# Designing a nanobody against a maleylpyruvate isomerase family protein

The target is a maleylpyruvate isomerase family protein from the Terrabacteria group. Its binding site spans helices and loops, mixing acidic residues with histidines, tryptophans and prolines.

Target sequence: MSEQSSEIERNRAELKRMRAIVTRLDDEELSRPVNESWTVAGVLAHVAFWDGRALFLVEKLVRGEPLSPSDEEPEDVDWINDATRPLIHAIPPRRAADLALSLAEAVDERLASLKPELVRKTWPSDPTSPVNASRAEHRGEHLDEIEASLRN

Starting nanobody: QVQLVESGGGLVQAGGSLRLSCAASGSLYRIIAMGWYRQAPGKERELVAAITSSGTTHYADSVKGRFTISRDNAKNTVYLQMNSLKPEDTAVYYCNFVQYGSEIGRGERSRYWGKGTPVTVSS

This is the structural model for those sequences.
């Protein structure tokens, strides 16, 4: 089994996990705080934001467009997350959850369809690439955080 | 905030060797990749070498077999051993690293650059 197949399988596993969580939670649970700054729905829309960025970059790669300096990983992700937080929390909770699923599905499908030559231009195959094919880790960390917050 | 400090550049004769170091400090959480880029006068910045936290390496074709990237996990330091240097290797060399954000569960990746260390290879 290739490294590409392993990344695709991990992405799919965390997407399946995310779908199960979203299906189980009602609107009240989606509105619960995970911490002082983020609700469950907020964390889900945050996942959607970064999957959406990854999708945009994968689409550029597929079209053969050169990546520009602005496509690189940002220097300070925390201020971006802080700046987006009020907009994210303005999204209705169920819509935020639906966005998380739809963008994860879209980026996972594009990554799974890449020809081998393009796979070699994505992370982790190319450690310098801003096109991150490994979506599972970010999703998994956030899903762990959500589940922990709902247990107590 | 993260600081990258490069060292080890300088003037060297063709065929010689240099070893570059780059130490990362500041708000470090989980470094996932470190690397070296270079920029010669009038040219665009280009990748030289990169190494992931798992040890996977990547090299530009122009340096394969001559340069070796390595990492000291305990010191958050990346090295570039440059052997068989050529005048075409003359450039400012920039350290670069990628990490997750400072808080678990909120991080996507951030990329940081050093100020650069000049390398001149004389014929």
């Amino acid at each position: 089994m290739s490294e590409q197949s392993s990344e695709i399988e991990r992405n799919r596993a965390e997407l399946k996990r995310m779908r199960a969580i979203v299906t189980r939670l009602d609107d009240e649970e989606l509105s619960r705080p995970v911490n002082e700054s983020w609700t469950v729905a907020g964390v889900l829309a945050h996942v959607a934001f970064w999957d959406g960025r990854a999708l945009f970059l994968v689409e550029k790669l597929v079209r053969g467009e050169p990546l520009s300096p602005s496509d690189e990983e940002p220097e300070d992700v925390d201020w971006i997350n802080d700046a987006t937080r009020p907009l994210i929390h303005a999204i209705p909770p169920r819509r935020a959850a639906d966005l998380a699923l739809s963008l994860a599905e879209a980026v996972d499908e594009r990554l799974a369809s890449l020809k081998p030559e393009l796979v070699r231009k994505t992370w982790p195959s190319d450690p310098t690439s801003p096109v991150n094919a490994s979506r599972a880790e970010h999703r998994g960390e956030h899903l762990d955080e959500i589940e922990a917050s709902l247990r107590n | 905030q993260v600081q990258l400090v490069e060292s080890g550049g300088g003037l060297v004769q063709a065929g010689g060797s240099l070893r570059l170091s780059c130490a990362a400090s500041g708000s470090l959480y989980r470094i996932i990749a470190m690397g070296w880029y270079r920029q010669a006068p009038g040219k665009e910045r280009e990748l030289v070498a990169a190494i992931t936290s798992s040890g996977t390496t990547h090299y530009a074709d122009s340096v394969k077999g001559r340069f070796t990237i390595s990492r000291d996990n305990a010191k958050n330091t990346v090295y570039l051993q440059m052997n068989s240097l050529k005048p075409e290797d003359t450039a400012v060399y920039y350290c670069n690293f990628v990490q997750y954000g400072s808080e678990i569960g909120r991080g996507e990746r951030s990329r940081y650059w050093g100020k650069g260390t000049p390398v001149t290879v004389s014929s």

All structures and binding effects described here are computed, not measured. Residues are numbered sequentially along each chain, without an antibody numbering scheme. Each round mutates the baseline, the best design so far.

## 1. Position 105

What does p.Gly105Thr do in the binder's CDR3 loop? Predicted affinity falls. The glycine backbone hydrogen-bonds to target His142, whereas threonine lies against target His46 and Val77 and loses that bond. A branched side chain may push the backbone out of place.

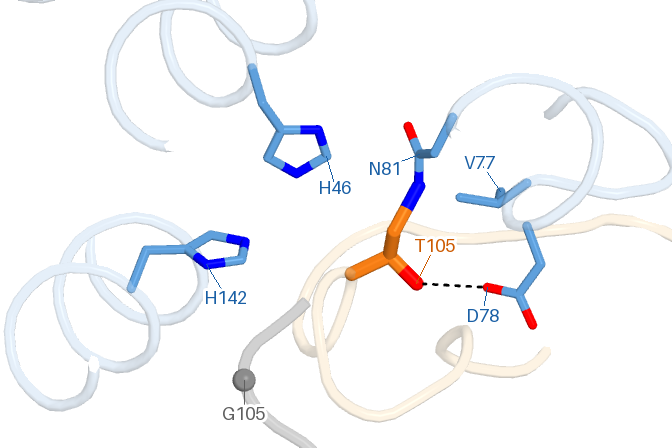
The p.Gly105Thr site near target His46, Val77 and His142, with the old binder laid onto the new pose, the old residue gray, the new one orange and target residues blue. Each close-up shows one of several predicted models, with close polar atoms joined by dashes; the discussion ignores those that don't recur across predictions.

## 2. Position 109

How does the binder respond to p.Arg109Tyr in CDR3? It becomes a far poorer predicted binder. Arginine rests against target Glu73, Trp123 and Asn132, forms a salt bridge with Glu73 and hydrogen-bonds to the Ser129 backbone. Tyrosine yields no reliable pose, perhaps because a rigid, neutral ring cannot follow the path of a long, flexible cation.

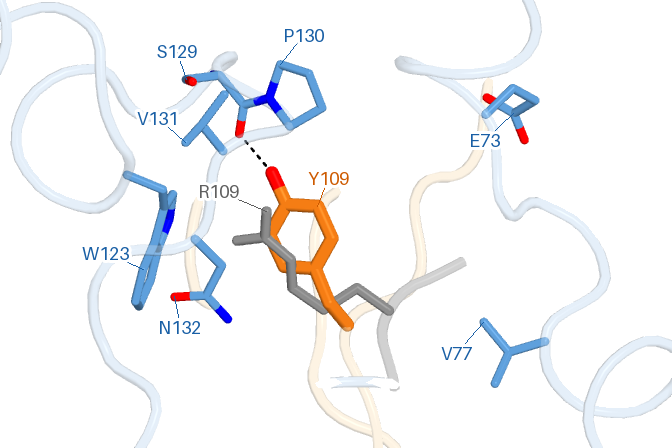
A close-up of p.Arg109Tyr with target Glu73, Trp123, Ser129 and Asn132.

## 3. Position 32

What follows from p.Ile32Gly in CDR1? The mutant is expected to be a weaker binder. Isoleucine leans on target Trp123, while glycine makes no consistent contact. The likely cost is the loss of nonpolar cover for the tryptophan ring.

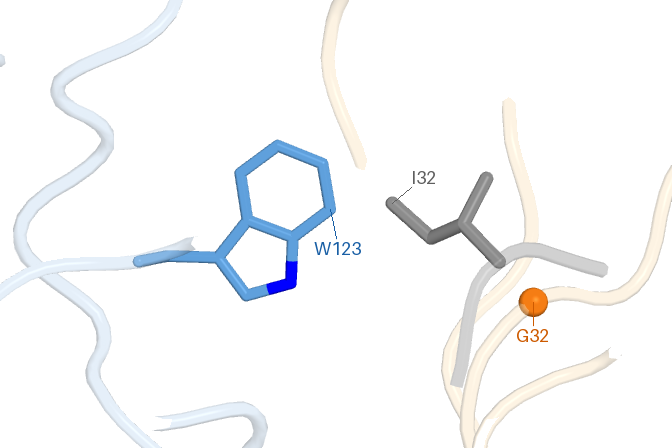
The p.Ile32Gly site and target Trp123.

## 4. Position 108

Does shortening a CDR3 acid with p.Glu108Asp matter? The mutation is predicted to be harmless, with no clear gain. Glutamate touches target Trp50 and forms a salt bridge with Arg135. Aspartate stays against Trp50 and trades the bridge for hydrogen bonds to target His46, Trp50 and His138. These may offset the lost bridge and the lapsed contacts of binder Thr52 with target Pro127 and binder Arg109 with target Ser129. The baseline keeps glutamate.

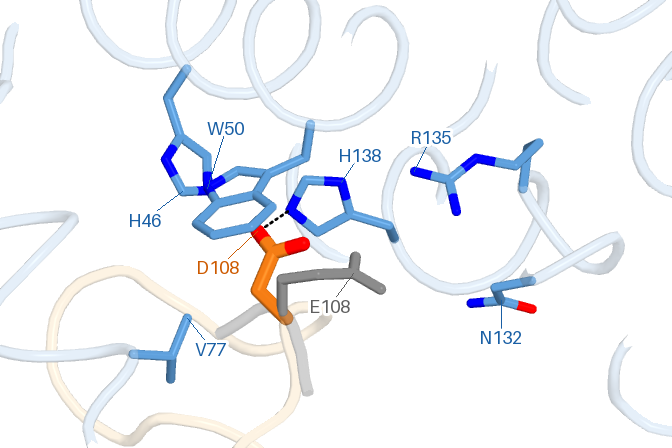
A view of p.Glu108Asp among target His46, Trp50, Arg135 and His138.

## 5. Position 112

How does p.Tyr112Gln, at the end of CDR3, compare? It comes out ahead in the prediction and becomes the baseline. Both residues hydrogen-bond to the backbone of target Glu75, but only tyrosine also packs against that residue, so the local contacts do not explain the gain.

The loop may settle differently. Binder Tyr100 moves its hydrogen bond from target Glu137 to Glu141, and the backbone of binder Glu103 bonds to target Asp78, despite their like charges. Meanwhile, binder Arg30 lets go of target Glu141, and binder Ser110 of the target's Val77 backbone.

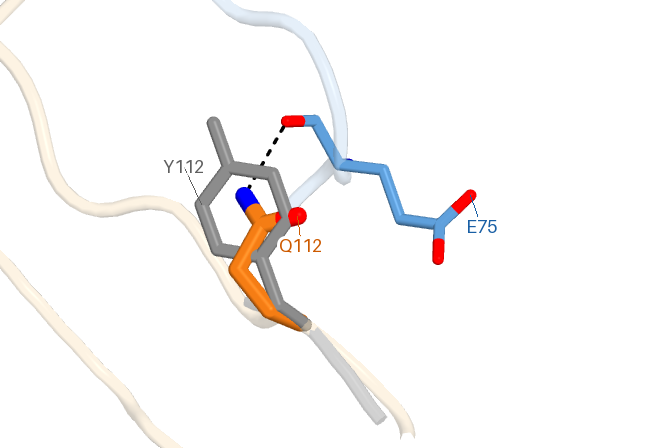
The p.Tyr112Gln mutation beside target Glu75.

## 6. Positions 30 and 52

What happens with p.Arg30Lys/p.Thr52Arg, in CDR1 and CDR2? The pair is predicted to be harmful. Lys30 keeps arginine's salt bridge to target Glu137 and adds one to Glu141. Arg52 gives up threonine's contact with target Pro127 to reach Glu3 and Pro124. Binder Tyr100 and Glu103 lose their bonds to target Glu141 and Asp78. Extra salt bridges may not repay a disturbed fit, though neither mutation can be blamed individually.

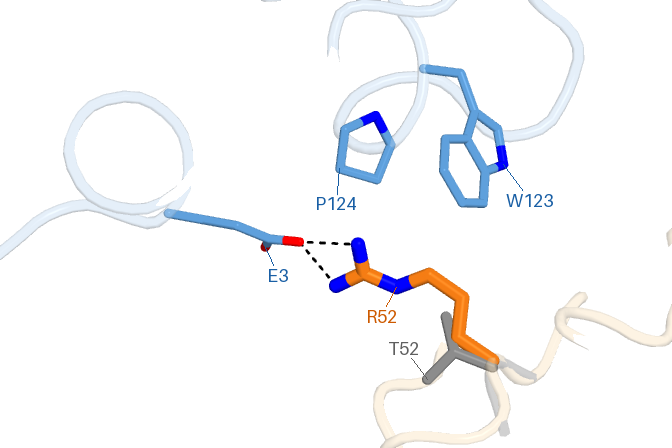
A close-up of p.Thr52Arg with target Glu3, Trp123 and Pro124, the old binder laid onto the new pose.

## 7. Positions 110 and 111

Where does p.Ser110Ala/p.Arg111Lys leave the CDR3 loop? Predicted affinity falls. Serine only grazes the target, and alanine settles against its Val77. Lysine keeps arginine's salt bridge to target Glu73 and backbone bond to Pro74, and adds a bridge to Glu72, but loses the hydrogen bond to the Thr128 backbone. Binder Arg106 also loses its backbone bond to target Asn81. This round cannot separate the two mutations.

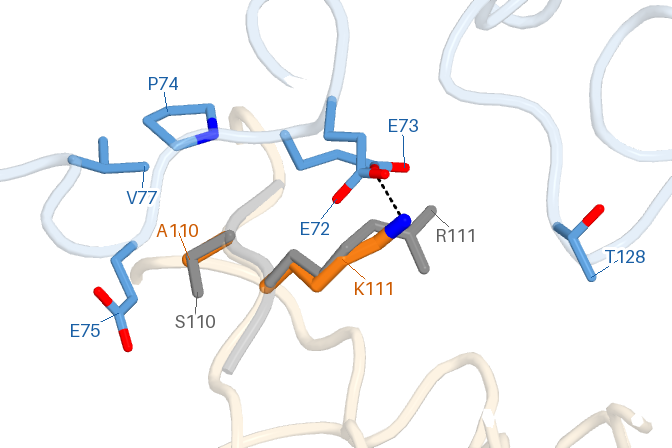
The p.Ser110Ala/p.Arg111Lys pair with target Glu72, Glu73, Pro74, Val77 and Thr128.

## 8. Position 110

And what of p.Ser110Ala alone? It too is a poorer predicted binder, so lysine is not needed to explain the previous result. Both serine and alanine merely skim target Glu73, Pro74, Glu75 and Val77. In both alanine designs, however, binder Tyr100 switches from target Glu141 to Glu137, and binder Arg106 loses its bond to target Asn81. The serine hydroxyl may help hold the loop's shape.

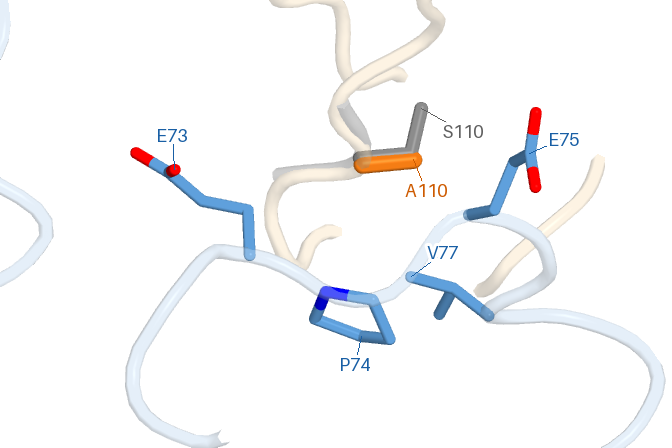
The p.Ser110Ala site beside target Glu73, Pro74, Glu75 and Val77.

## 9. Positions 102 and 111

What is the effect of p.Ser102Thr/p.Arg111Glu in CDR3? The design comes out far behind in the prediction, with no dependable pose. In the baseline, Ser102 hydrogen-bonds to target Asp78, and Arg111 lies along target Glu72 and Glu73. Repulsion between the new glutamate and those acids is a plausible cause, although threonine's added methyl group may contribute.

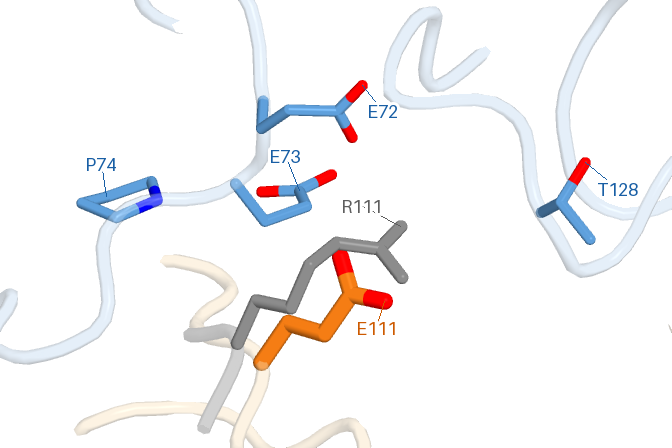
A view of p.Arg111Glu with target Glu72, Glu73, Pro74 and Thr128.

## 10. Positions 104 and 112

How does p.Ile104Arg/p.Gln112Phe fare in CDR3? Predicted affinity rises, and both mutations enter the baseline. Isoleucine only packs against target Asp78. Arginine does so too, while adding a backbone hydrogen bond to it and a salt bridge to target Asp82. Phenylalanine exchanges glutamine's hydrogen bond for packing against target Glu75. A cation suits the two aspartates, but the gain belongs to the pair of mutations.

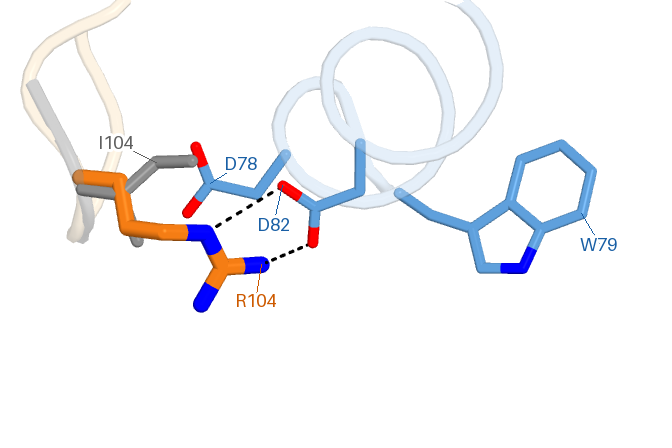
The p.Ile104Arg mutation near target Asp78, Trp79 and Asp82.

## 11. Position 100

What does a small amide bring to CDR3 in p.Tyr100Asn? The mutant is expected to be a much weaker binder. Tyrosine lies across target Glu137 and Glu141 and hydrogen-bonds to the latter. Asparagine offers only a hydrogen bond to Glu137, and binder Glu103 and Arg104 lose their backbone bonds to target Asp78. The ring may therefore brace the loop as well as cover the target.

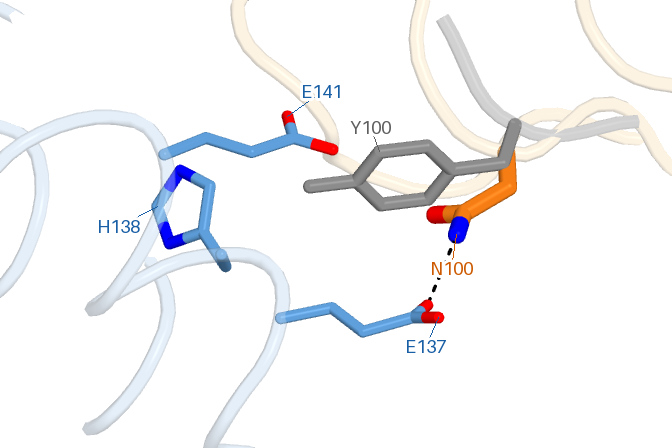
A close-up of p.Tyr100Asn with target Glu137, His138 and Glu141.

## 12. Position 100

What about a nonpolar side chain there, with p.Tyr100Leu? It is predicted to be harmful, though less so than asparagine. Leucine hardly reaches target Glu137 and cannot hydrogen-bond to Glu141. Together, these rounds suggest that the position benefits from both bulk and a polar tip.

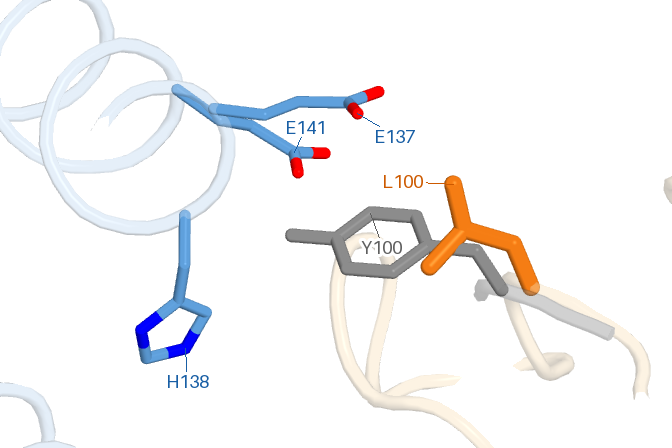
The p.Tyr100Leu site with target Glu137, His138 and Glu141.

## 13. Position 108

How does the interface take p.Glu108Trp in CDR3? Predicted affinity falls sharply. Tryptophan still touches target Trp50 and His138, but loses glutamate's contact with Val77 and its salt bridge to Arg135. Since aspartate is tolerated without that bridge, the likelier problem is a bulky, neutral ring where a compact acid can accept hydrogen bonds or pair charges.

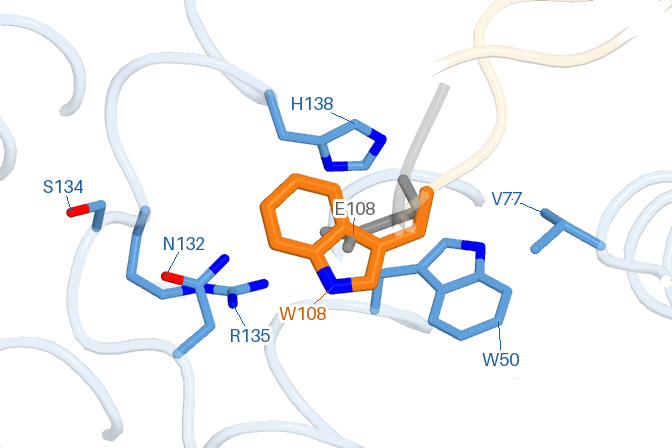
A view of p.Glu108Trp among target Trp50, Val77, Arg135 and His138.

## 14. Positions 106 and 107

What comes of p.Arg106Val/p.Gly107Ser in the middle of CDR3? The result is a poorer predicted binder. Arginine nestles among target Trp38, His46, Asn81 and His142, hydrogen-bonds to Asn81 and His142, and forms a salt bridge with Glu145. Valine retains only packing against His142. Position 107 makes little contact as either glycine or serine. Losing arginine's network is the probable cause, though serine could also strain the loop.

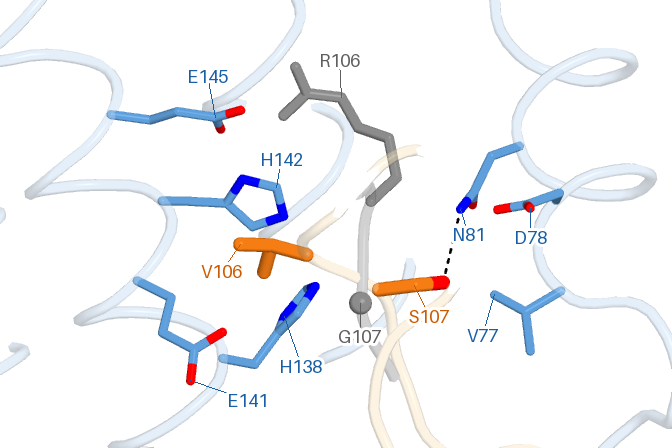
The p.Arg106Val/p.Gly107Ser pair near target Asn81, His138, His142 and Glu145.

## 15. Position 33

What does p.Ala33Val change in CDR1? The mutant is expected to be a stronger binder and becomes the baseline. Alanine just brushes target Pro127, whereas valine packs against it, probably filling space beside the nonpolar ring. Binder Trp113 also gains packing against target Glu72. The gain comes even though binder Ala50 leaves target Pro127 and binder Arg109 loses its polar links to target Glu73 and Ser129.

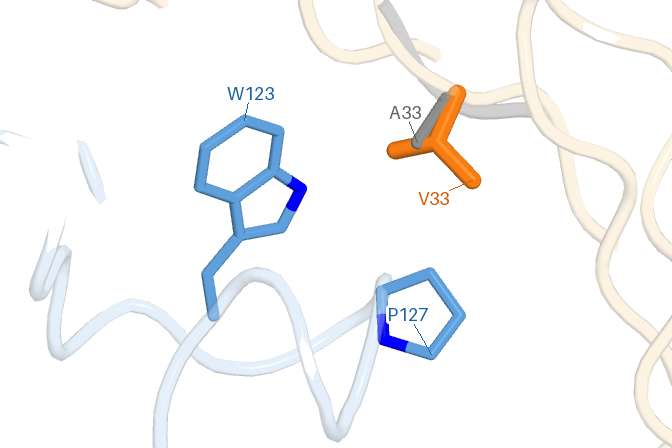
The p.Ala33Val mutation beside target Trp123 and Pro127.

## 16. Positions 104 and 109

How do two CDR3 amides perform in p.Arg104Asn/p.Arg109Asn? They come out behind in the prediction. Asn104 preserves the contacts with target Asp78 but loses the salt bridge to Asp82. Asn109 still touches target Glu73 but no longer reaches Trp123 or Asn132. Less reach and less positive charge could both matter, and the share of each mutation is unknown.

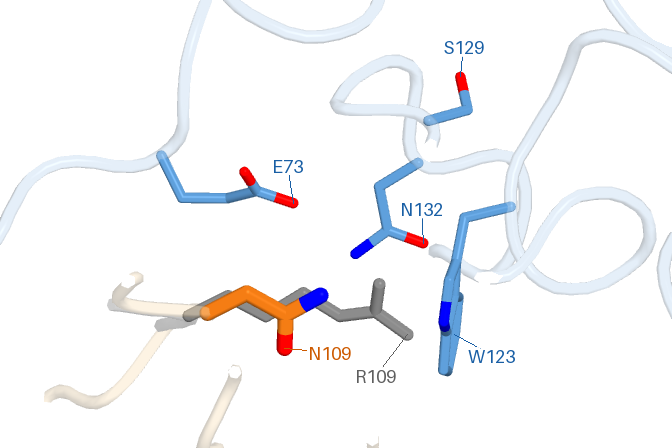
A close-up of p.Arg109Asn with target Glu73, Trp123, Ser129 and Asn132.

## The resulting design

The best design is the baseline from round 15, carrying p.Ala33Val/p.Ile104Arg/p.Tyr112Phe relative to the start. It is a far better predicted binder than the starting nanobody, and its interface is modelled with confidence.

Final sequence: QVQLVESGGGLVQAGGSLRLSCAASGSLYRIIVMGWYRQAPGKERELVAAITSSGTTHYADSVKGRFTISRDNAKNTVYLQMNSLKPEDTAVYYCNFVQYGSERGRGERSRFWGKGTPVTVSS

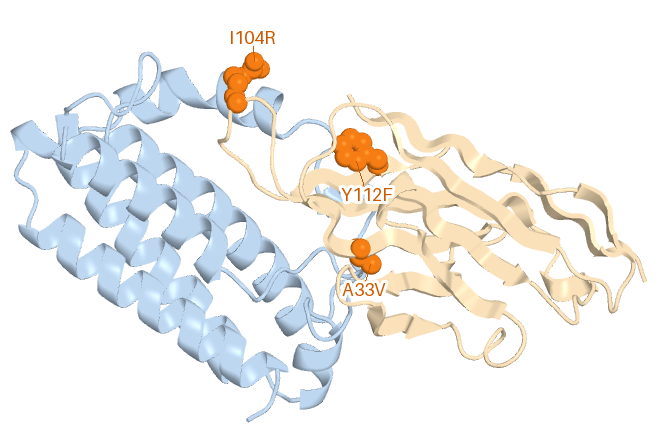
The whole final complex, with the target pale blue, the binder pale orange and side chains that differ from the start as orange spheres.

## What this target wants from a binder

The predictions favor a CDR3 whose long, positive side chains meet the target's acids. Binder Arg104 pairs with target Asp82, Arg106 with Glu145 and Arg111 with Glu73, while Arg109 stretches across target Glu73, Trp123 and Asn132. Support for the first three comes from combined mutations, so their individual worth is uncertain.

Elsewhere in that loop, they favor tyrosine at 100 against target Glu137 and Glu141, glycine at 105, serine at 110, and either acid at 108 near target Trp50. Position 112 appears more permissive. In CDR1, they favor branched nonpolar residues, with Ile32 on target Trp123 and Val33 on target Pro127.

The predictions argue against shrinking binder positions 32 or 100, placing an aromatic ring at 108 or 109, and probably putting an acid at 111. Added salt bridges alone do not ensure a better predicted binder, so each is best judged by whether the surrounding contacts survive.